The target is an Rv3235 family protein from Rhodococcus.

Target sequence: MLRRPRKTPHNGTSPSTGFTHAPEPRLVGADIFWNRSLRLVLETVDRRRNPRQLKGVLTPSALEVVARLYTSDFSARKLGGAAVHRTHLQAVSESTAEVCATYTRGTQTFAVAGRIDHTDETGWTVTALHVV

Starting minibinder sequence: MNFNFKTLAEALEFLEEVGKELSEEFKDDPKAFDRLEKKNQELANEVVERFIDGEDLNEAVEDFLKELLEEIEEVQ

Every effect comes from comparing predicted interfaces, so structures and outcomes alike are computed rather than measured.

## Mutant 1

The template, meaning the best design so far, is at first the starting binder. What does N45H/V48K, in its second helix, do?

Result: Predicted binding is much weaker, and the template stays. Binder Asn45 originally rests against target Thr109, and Val48 against target Thr102 and Ala111. The mutant cannot be placed reliably. Burying a charged lysine may be costly, but neither change is tested alone.

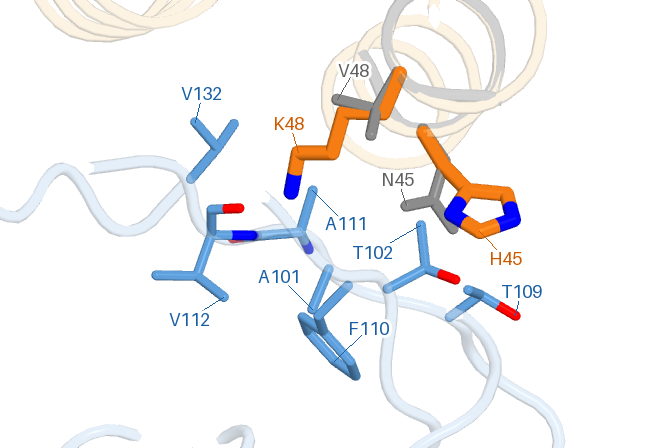
V48K/N45H laid onto the template's pose, with old side chains gray, new ones orange and target residues, including Thr102, Thr109 and Ala111, blue. Dashes in these pictures mark polar contacts in a single prediction; the text counts only contacts that most of the models share.

## Mutant 2

How does the binder respond to D53A, farther along helix 2?

Result: This single change makes predicted binding much weaker. Binder Asp53 forms a salt bridge with target Arg86, which alanine cannot do, and no dependable bound arrangement emerges. The charge pair probably helps anchor the helix.

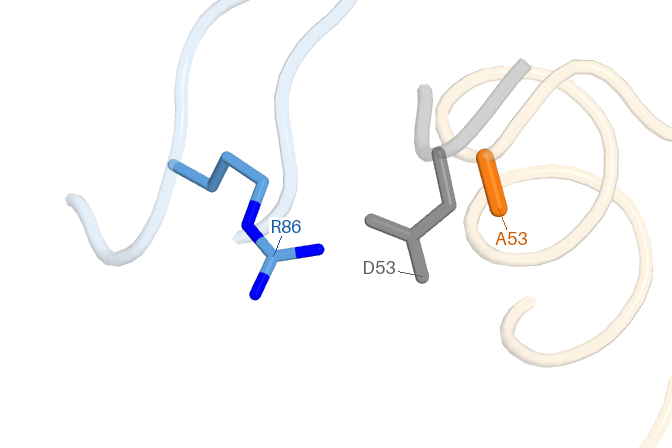
D53A beside target Arg86.

## Mutant 3

What follows from L12E/D53G, one change in each of the first two helices?

Result: Predicted binding is far weaker, with the binder's position left uncertain. Glutamate puts a charge where binder Leu12 touches the nonpolar target residues Ala113 and Val132. Glycine removes the salt bridge to target Arg86, a loss that may be enough by itself, judging from D53A.

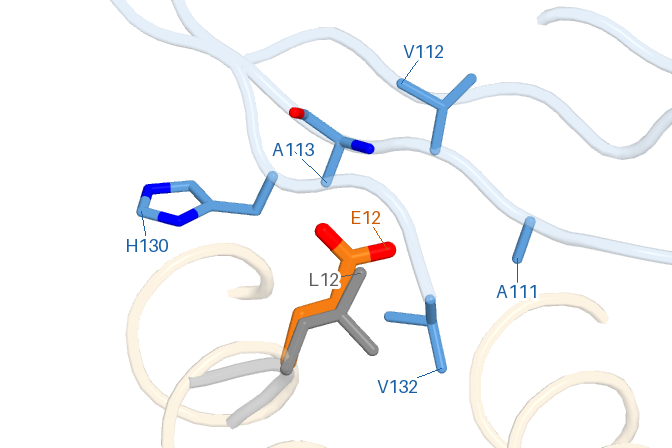
L12E laid onto the template's pose, near target Ala113, His130 and Val132.

## Mutant 4

How does V48W/I52K, on successive turns of helix 2, compare with the template?

Result: It is predicted to bind much more weakly. In the template, Val48 meets target Thr102 and Ala111, while Ile52 lies against target Arg86, His88 and Cys100. The mutant has no trustworthy placement, though tryptophan could be too bulky and lysine could repel the arginine.

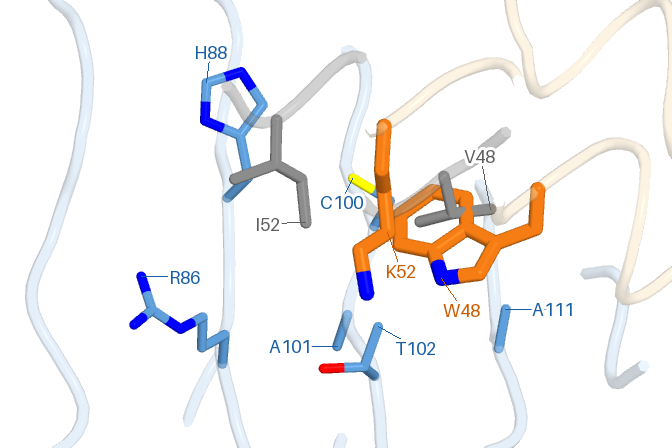
V48W/I52K with target Arg86, His88, Cys100, Thr102 and Ala111.

## Mutant 5

What happens when E49W/I52Y puts two aromatic rings on helix 2?

Result: Much weaker binding is predicted, and the new contacts are uncertain. Binder Glu49 hydrogen bonds to target His85 and Thr102 and pairs with the charge of Arg86. Tryptophan gives up that charge, while tyrosine replaces the compact Ile52 next to the same arginine. Either could be responsible.

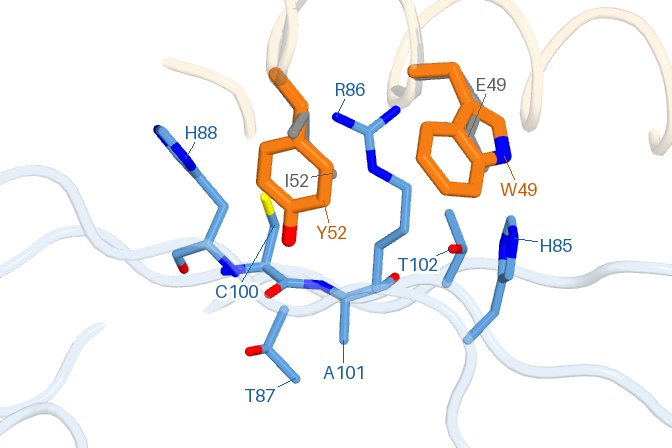
E49W/I52Y laid onto the template's pose, near target His85, Arg86, His88 and Thr102.

## Mutant 6

What does I52Y do alone?

Result: Predicted binding is again far weaker, with no convincing bound position. The space that binder Ile52 fills among target Arg86, His88 and Cys100 seems to suit a branched aliphatic side chain better than a large ring with a polar tip.

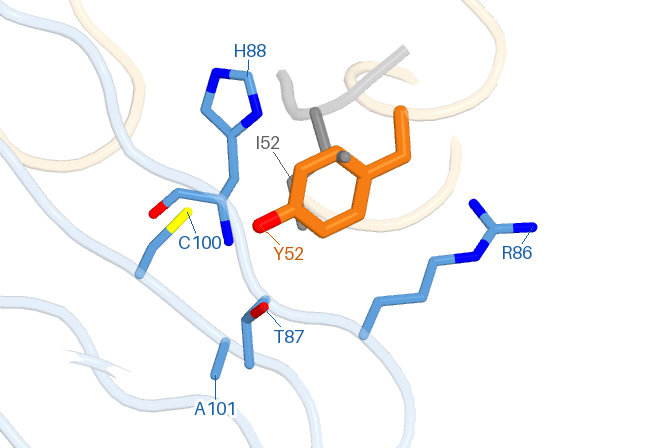
I52Y among target Arg86, His88 and Cys100.

## Mutant 7

How does N45M, in helix 2, fare?

Result: Predicted binding is stronger, and this mutant becomes the template. Binder Asn45 touches only target Thr109, whereas methionine also reaches Phe110, Ala111 and Val132. Its flexible, nonpolar chain plausibly covers this hydrophobic patch well enough to offset the contacts that binder Leu12, Glu13 and Gln41 lose with target Ala113, His130 and Phe110, respectively.

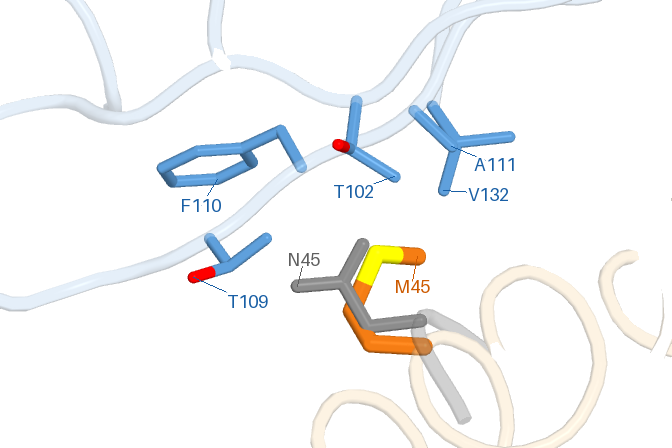
N45M with target Thr109, Phe110, Ala111 and Val132.

## Mutant 8

What is the effect of M45N/F51Y, both in helix 2?

Result: The pair gives weaker predicted binding, so the template keeps Met45. Binder Asn45 retreats to target Thr109, and the contacts displaced by methionine return. Binder Tyr51 keeps phenylalanine's contact with target Cys100 but loses His88. Reduced packing at either site could explain the decline.

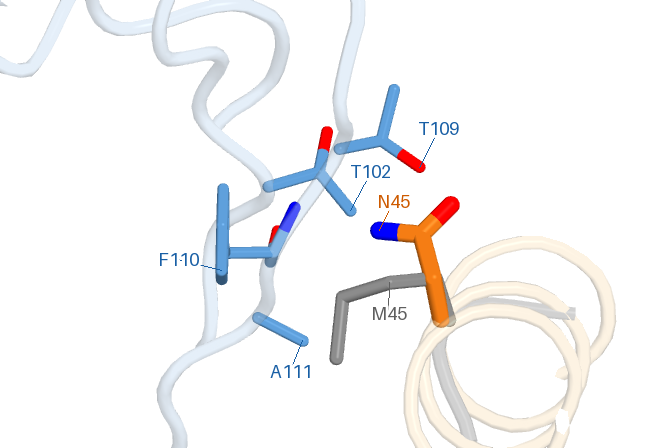
M45N near target Thr109, Phe110 and Ala111, with the template laid onto the mutant's pose.

## Mutant 9

What comes of F51I/I52V, at neighboring positions in helix 2?

Result: Binding is predicted to be much weaker, and the binder finds no reliable position. Its Phe51 and Ile52 together cover target His88 and Cys100, with Ile52 also reaching Arg86. Shrinking both side chains probably leaves this surface poorly filled.

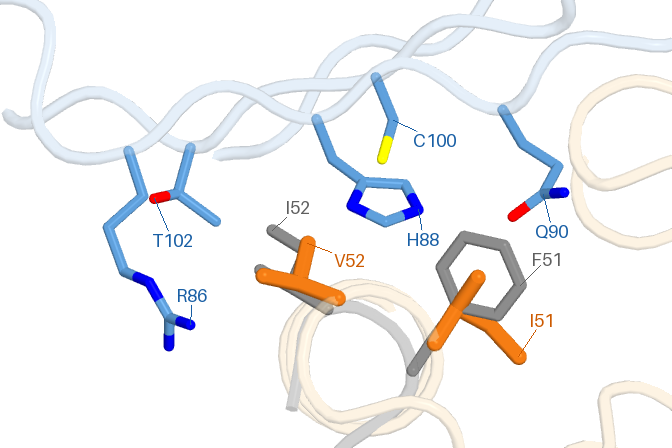
F51I/I52V beside target Arg86, His88 and Cys100.

## Mutant 10

How does L8F/L12M/E16D/D53N, mostly in helix 1, compare?

Result: Predicted binding is weaker. Binder Phe8 keeps leucine's contacts with target Cys100 and Ala113, adding packing and a backbone hydrogen bond to Glu98. Binder Met12 trades target Val132 for Ala113 and His130, and Asp16 preserves a hydrogen bond to that histidine. In helix 2, Asn53 reduces the salt bridge with target Arg86 to a hydrogen bond. The lost charge may outweigh the gains, although its effect is not isolated.

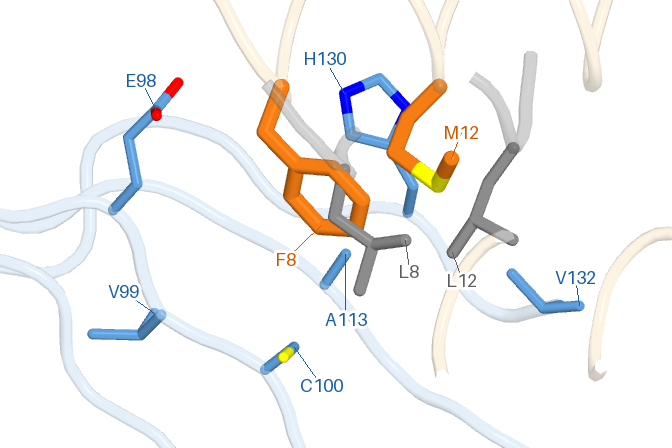
L8F/L12M with target Glu98, Cys100, Ala113 and His130.

## Mutant 11

What does E13D/E49V, spanning helices 1 and 2, do?

Result: It makes predicted binding weaker. Binder Asp13 gains a hydrogen bond to target His130, which glutamate only grazes. However, Val49 gives up the salt bridge to target Arg86 and scarcely reaches Thr102, while binder Ile52 also loses the arginine. A looser hold on Arg86 is the likelier cause.

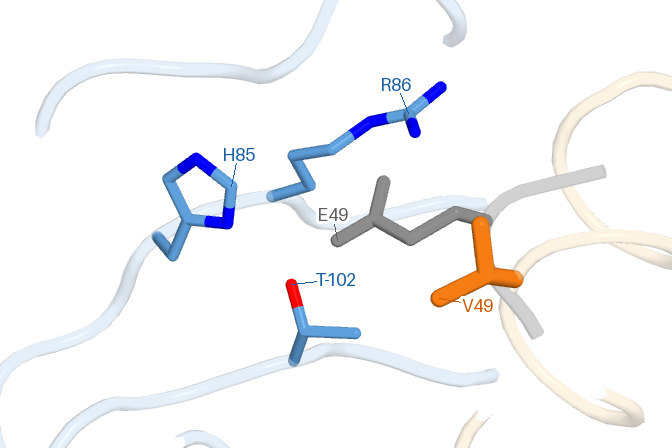
E49V near target His85, Arg86 and Thr102.

## Mutant 12

Where does L12M/E49D stand against the template?

Result: Its predicted binding is weaker. Binder Leu12 touches only target Val132, while methionine also spreads across Ala111, Val112, Ala113 and His130. Binder Asp49 retains the salt bridge with target Arg86. These contacts do not explain the decline.

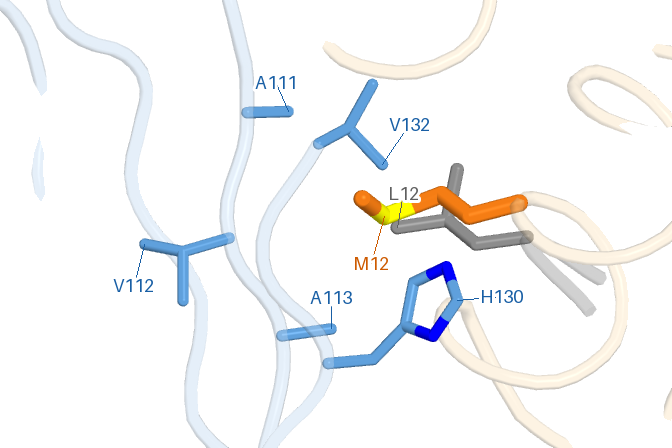
L12M with target Ala111, Val112, Ala113, His130 and Val132.

## Mutant 13

What happens when E16Y/F51Y places tyrosines in helices 1 and 2?

Result: Predicted binding is essentially unchanged, and the template stays. Binder Tyr16 loses glutamate's hydrogen bond to target His130 and finds no lasting partner. Binder Tyr51 lies against target His88 and Cys100, as phenylalanine does. Unless the effects cancel, the hydrogen bond seems dispensable and the added hydroxyl at 51 tolerated.

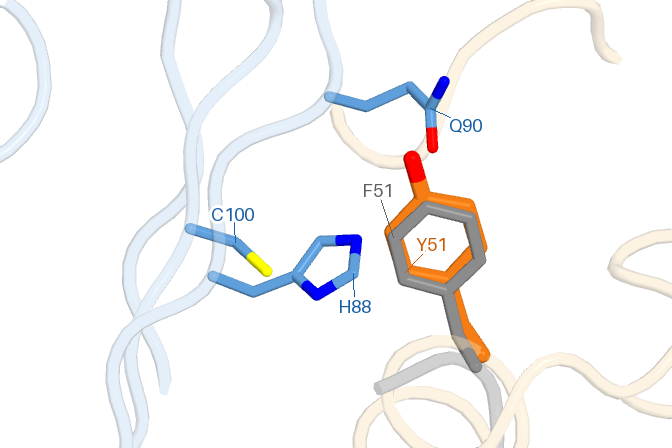
F51Y beside target His88, Gln90 and Cys100.

## Mutant 14

How does the binder respond to L12D/M45V/F51M/I52V?

Result: Far weaker binding is predicted. Binder Asp12 leaves target Val132 and hydrogen bonds to His130. In helix 2, Val45 loses target Ala111 and Val132, Met51 only brushes target His88, and Val52 loses target Cys100. The salt bridge from binder Glu49 to target Arg86 also disappears. Widespread loss of nonpolar packing probably contributes, but no single change can be blamed.

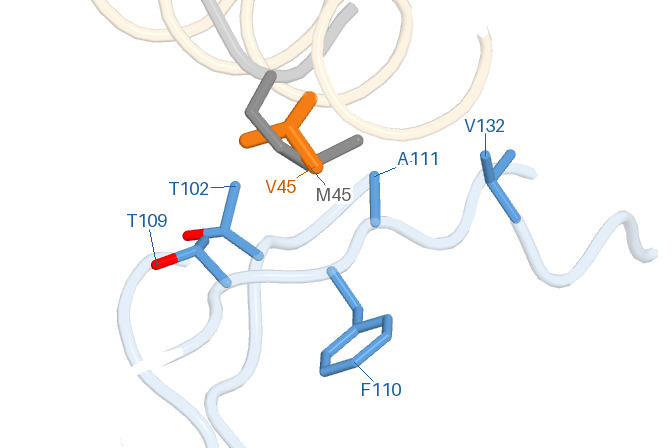
M45V with target Thr109, Phe110, Ala111 and Val132.

## Mutant 15

What is the effect of A9N/M45N/E49D/F51Y?

Result: Predicted binding is much stronger, and all four changes enter the template. In helix 1, Ala9 hardly reaches target Ala113, whereas Asn9 hydrogen bonds to target Glu98 and the backbone of Gly114, and nestles against Ala113 and His130. Binder Asn45 gives up methionine's contacts with target Ala111 and Val132 but gains Thr102 and a hydrogen bond to the Phe110 backbone. Binder Asp49 holds the salt bridge to target Arg86, and Tyr51 only skims target His88 and Gln90.

Mutant 8 differs from this one only by lacking A9N/E49D. Asn9, whose amide can both donate and accept hydrogen bonds, is a plausible contributor, though it is not tested alone.

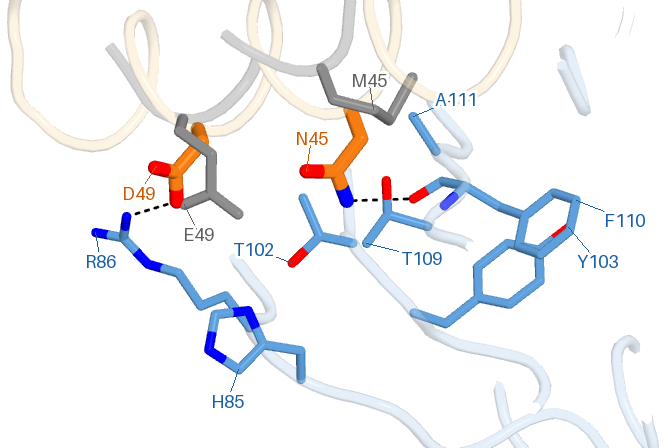
M45N/E49D near target Arg86, Thr102, Thr109 and Phe110.

## Mutant 16

How does L12F/D49E fare against this template?

Result: The pair yields stronger predicted binding and is carried forward. Binder Phe12 keeps leucine's contacts with target Ala113 and Val132 and adds Ala111, Val112 and His130, suggesting that a broad ring suits this largely nonpolar surface. Binder Glu49 keeps the salt bridge to target Arg86 and adds hydrogen bonds to His85 and Thr102. Binder Asn9 also gains a hydrogen bond to target His130.

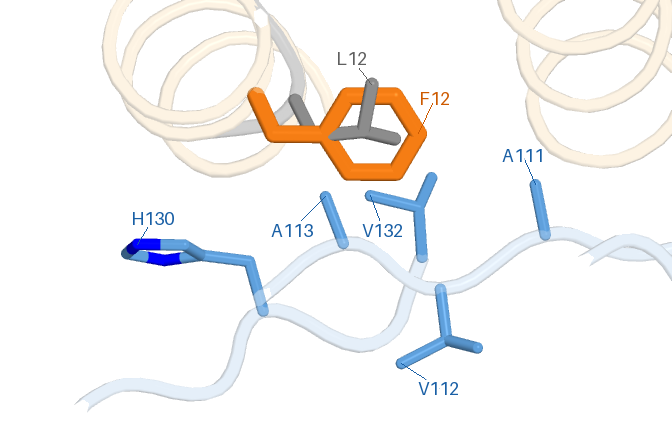
L12F with target Ala111, Val112, Ala113, His130 and Val132.

## Mutant 17

What does E49D do by itself?

Result: Predicted binding stays about level, so the template keeps Glu49. The shorter aspartate loses the hydrogen bonds to target His85 and Thr102 but still pairs with Arg86, and binder Asp34 gains a hydrogen bond to target Ser75. Charge appears to matter more than length here, which points to Phe12 as the source of the previous gain.

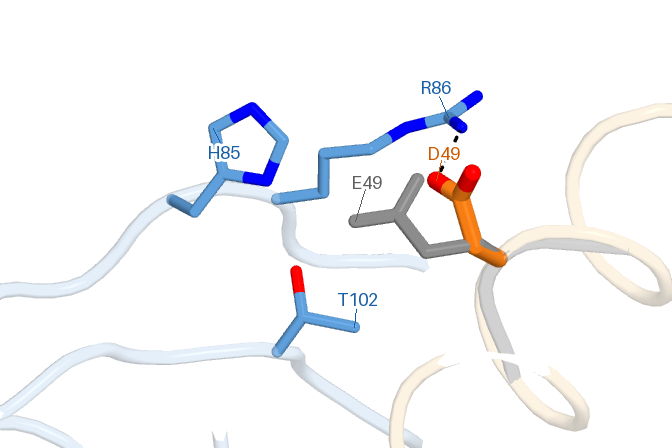
E49D beside target His85, Arg86 and Thr102.

## Mutant 18

What follows from N9H/F12M/N40F/Q41L, split between helices 1 and 2?

Result: Predicted binding becomes much weaker. Binder His9 still hydrogen bonds to target His130 but loses Glu98 and Gly114, and Met12 misses target Ala111 and Val112. Binder Phe40 makes no stable contact where asparagine grazes target Val132, while Leu41 keeps target Phe110 and swaps Val132 for Gln108. The helix 1 losses offer the likeliest explanation.

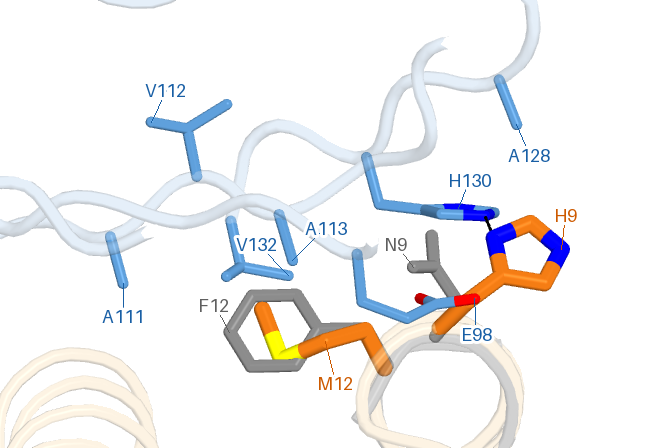
N9H/F12M near target Glu98, Ala111, Ala113 and His130.

## Mutant 19

How does F12I, in helix 1, compare?

Result: It is predicted to bind far more weakly, and the template stands. Binder Ile12 touches only target His130, abandoning Ala111, Val112, Ala113 and Val132, and nearby binder Asn9 loses its hold on that histidine. Being hydrophobic is apparently not enough, as the shorter, branched chain lacks the ring's reach.

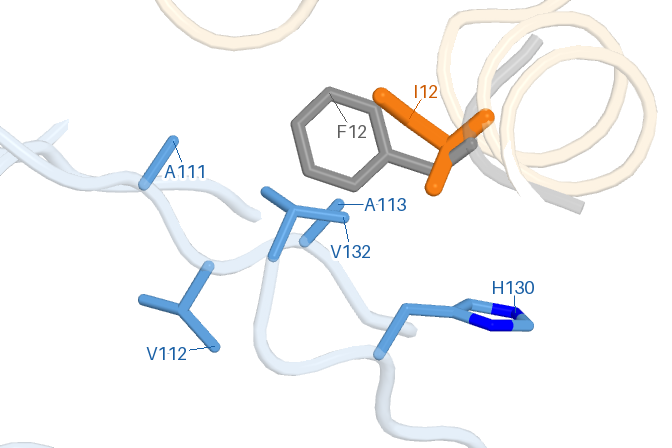
F12I with target Ala111, Val112, Ala113, His130 and Val132.

## The best design and what the target favors

Mutant 16 is the best overall. It differs from the start by A9N/L12F/F51Y, with much stronger predicted binding and a confidently modelled interface.

Final sequence: MNFNFKTLNEAFEFLEEVGKELSEEFKDDPKAFDRLEKKNQELANEVVERYIDGEDLNEAVEDFLKELLEEIEEVQ

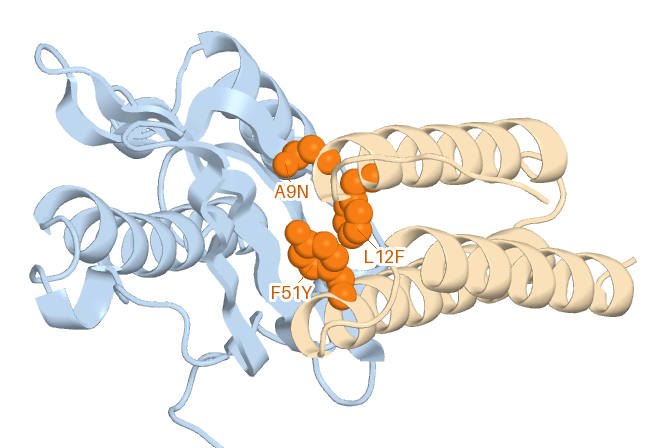
The whole final complex, with the target pale blue, the binder pale orange and the A9N/L12F/F51Y side chains as orange spheres.

The predictions favor two binder helices laid across the target's strands. On helix 1, they favor asparagine at 9, hydrogen bonding to target Glu98, Gly114 and His130, and phenylalanine at 12, covering target Ala111 through Ala113 and Val132. Binder Leu8 adds packing against target Cys100 and Ala113.

On helix 2, they favor acidic side chains at 49 and 53 to pair with target Arg86, with either glutamate or aspartate serving at 49. Compact, nonpolar Val48 and Ile52 fill the surface around target Cys100. Position 45 can pack as methionine or hydrogen bond as asparagine, depending on the rest of the binder, and 51 accepts phenylalanine or tyrosine.

The clearest changes to avoid are isoleucine at 12, tyrosine at 52 and removal of the acidic side chain at 53. Mutants with several changes also argue, less directly, against charges at 12, 48 or 52, a nonpolar residue at 49, and shrinking 51 and 52 together.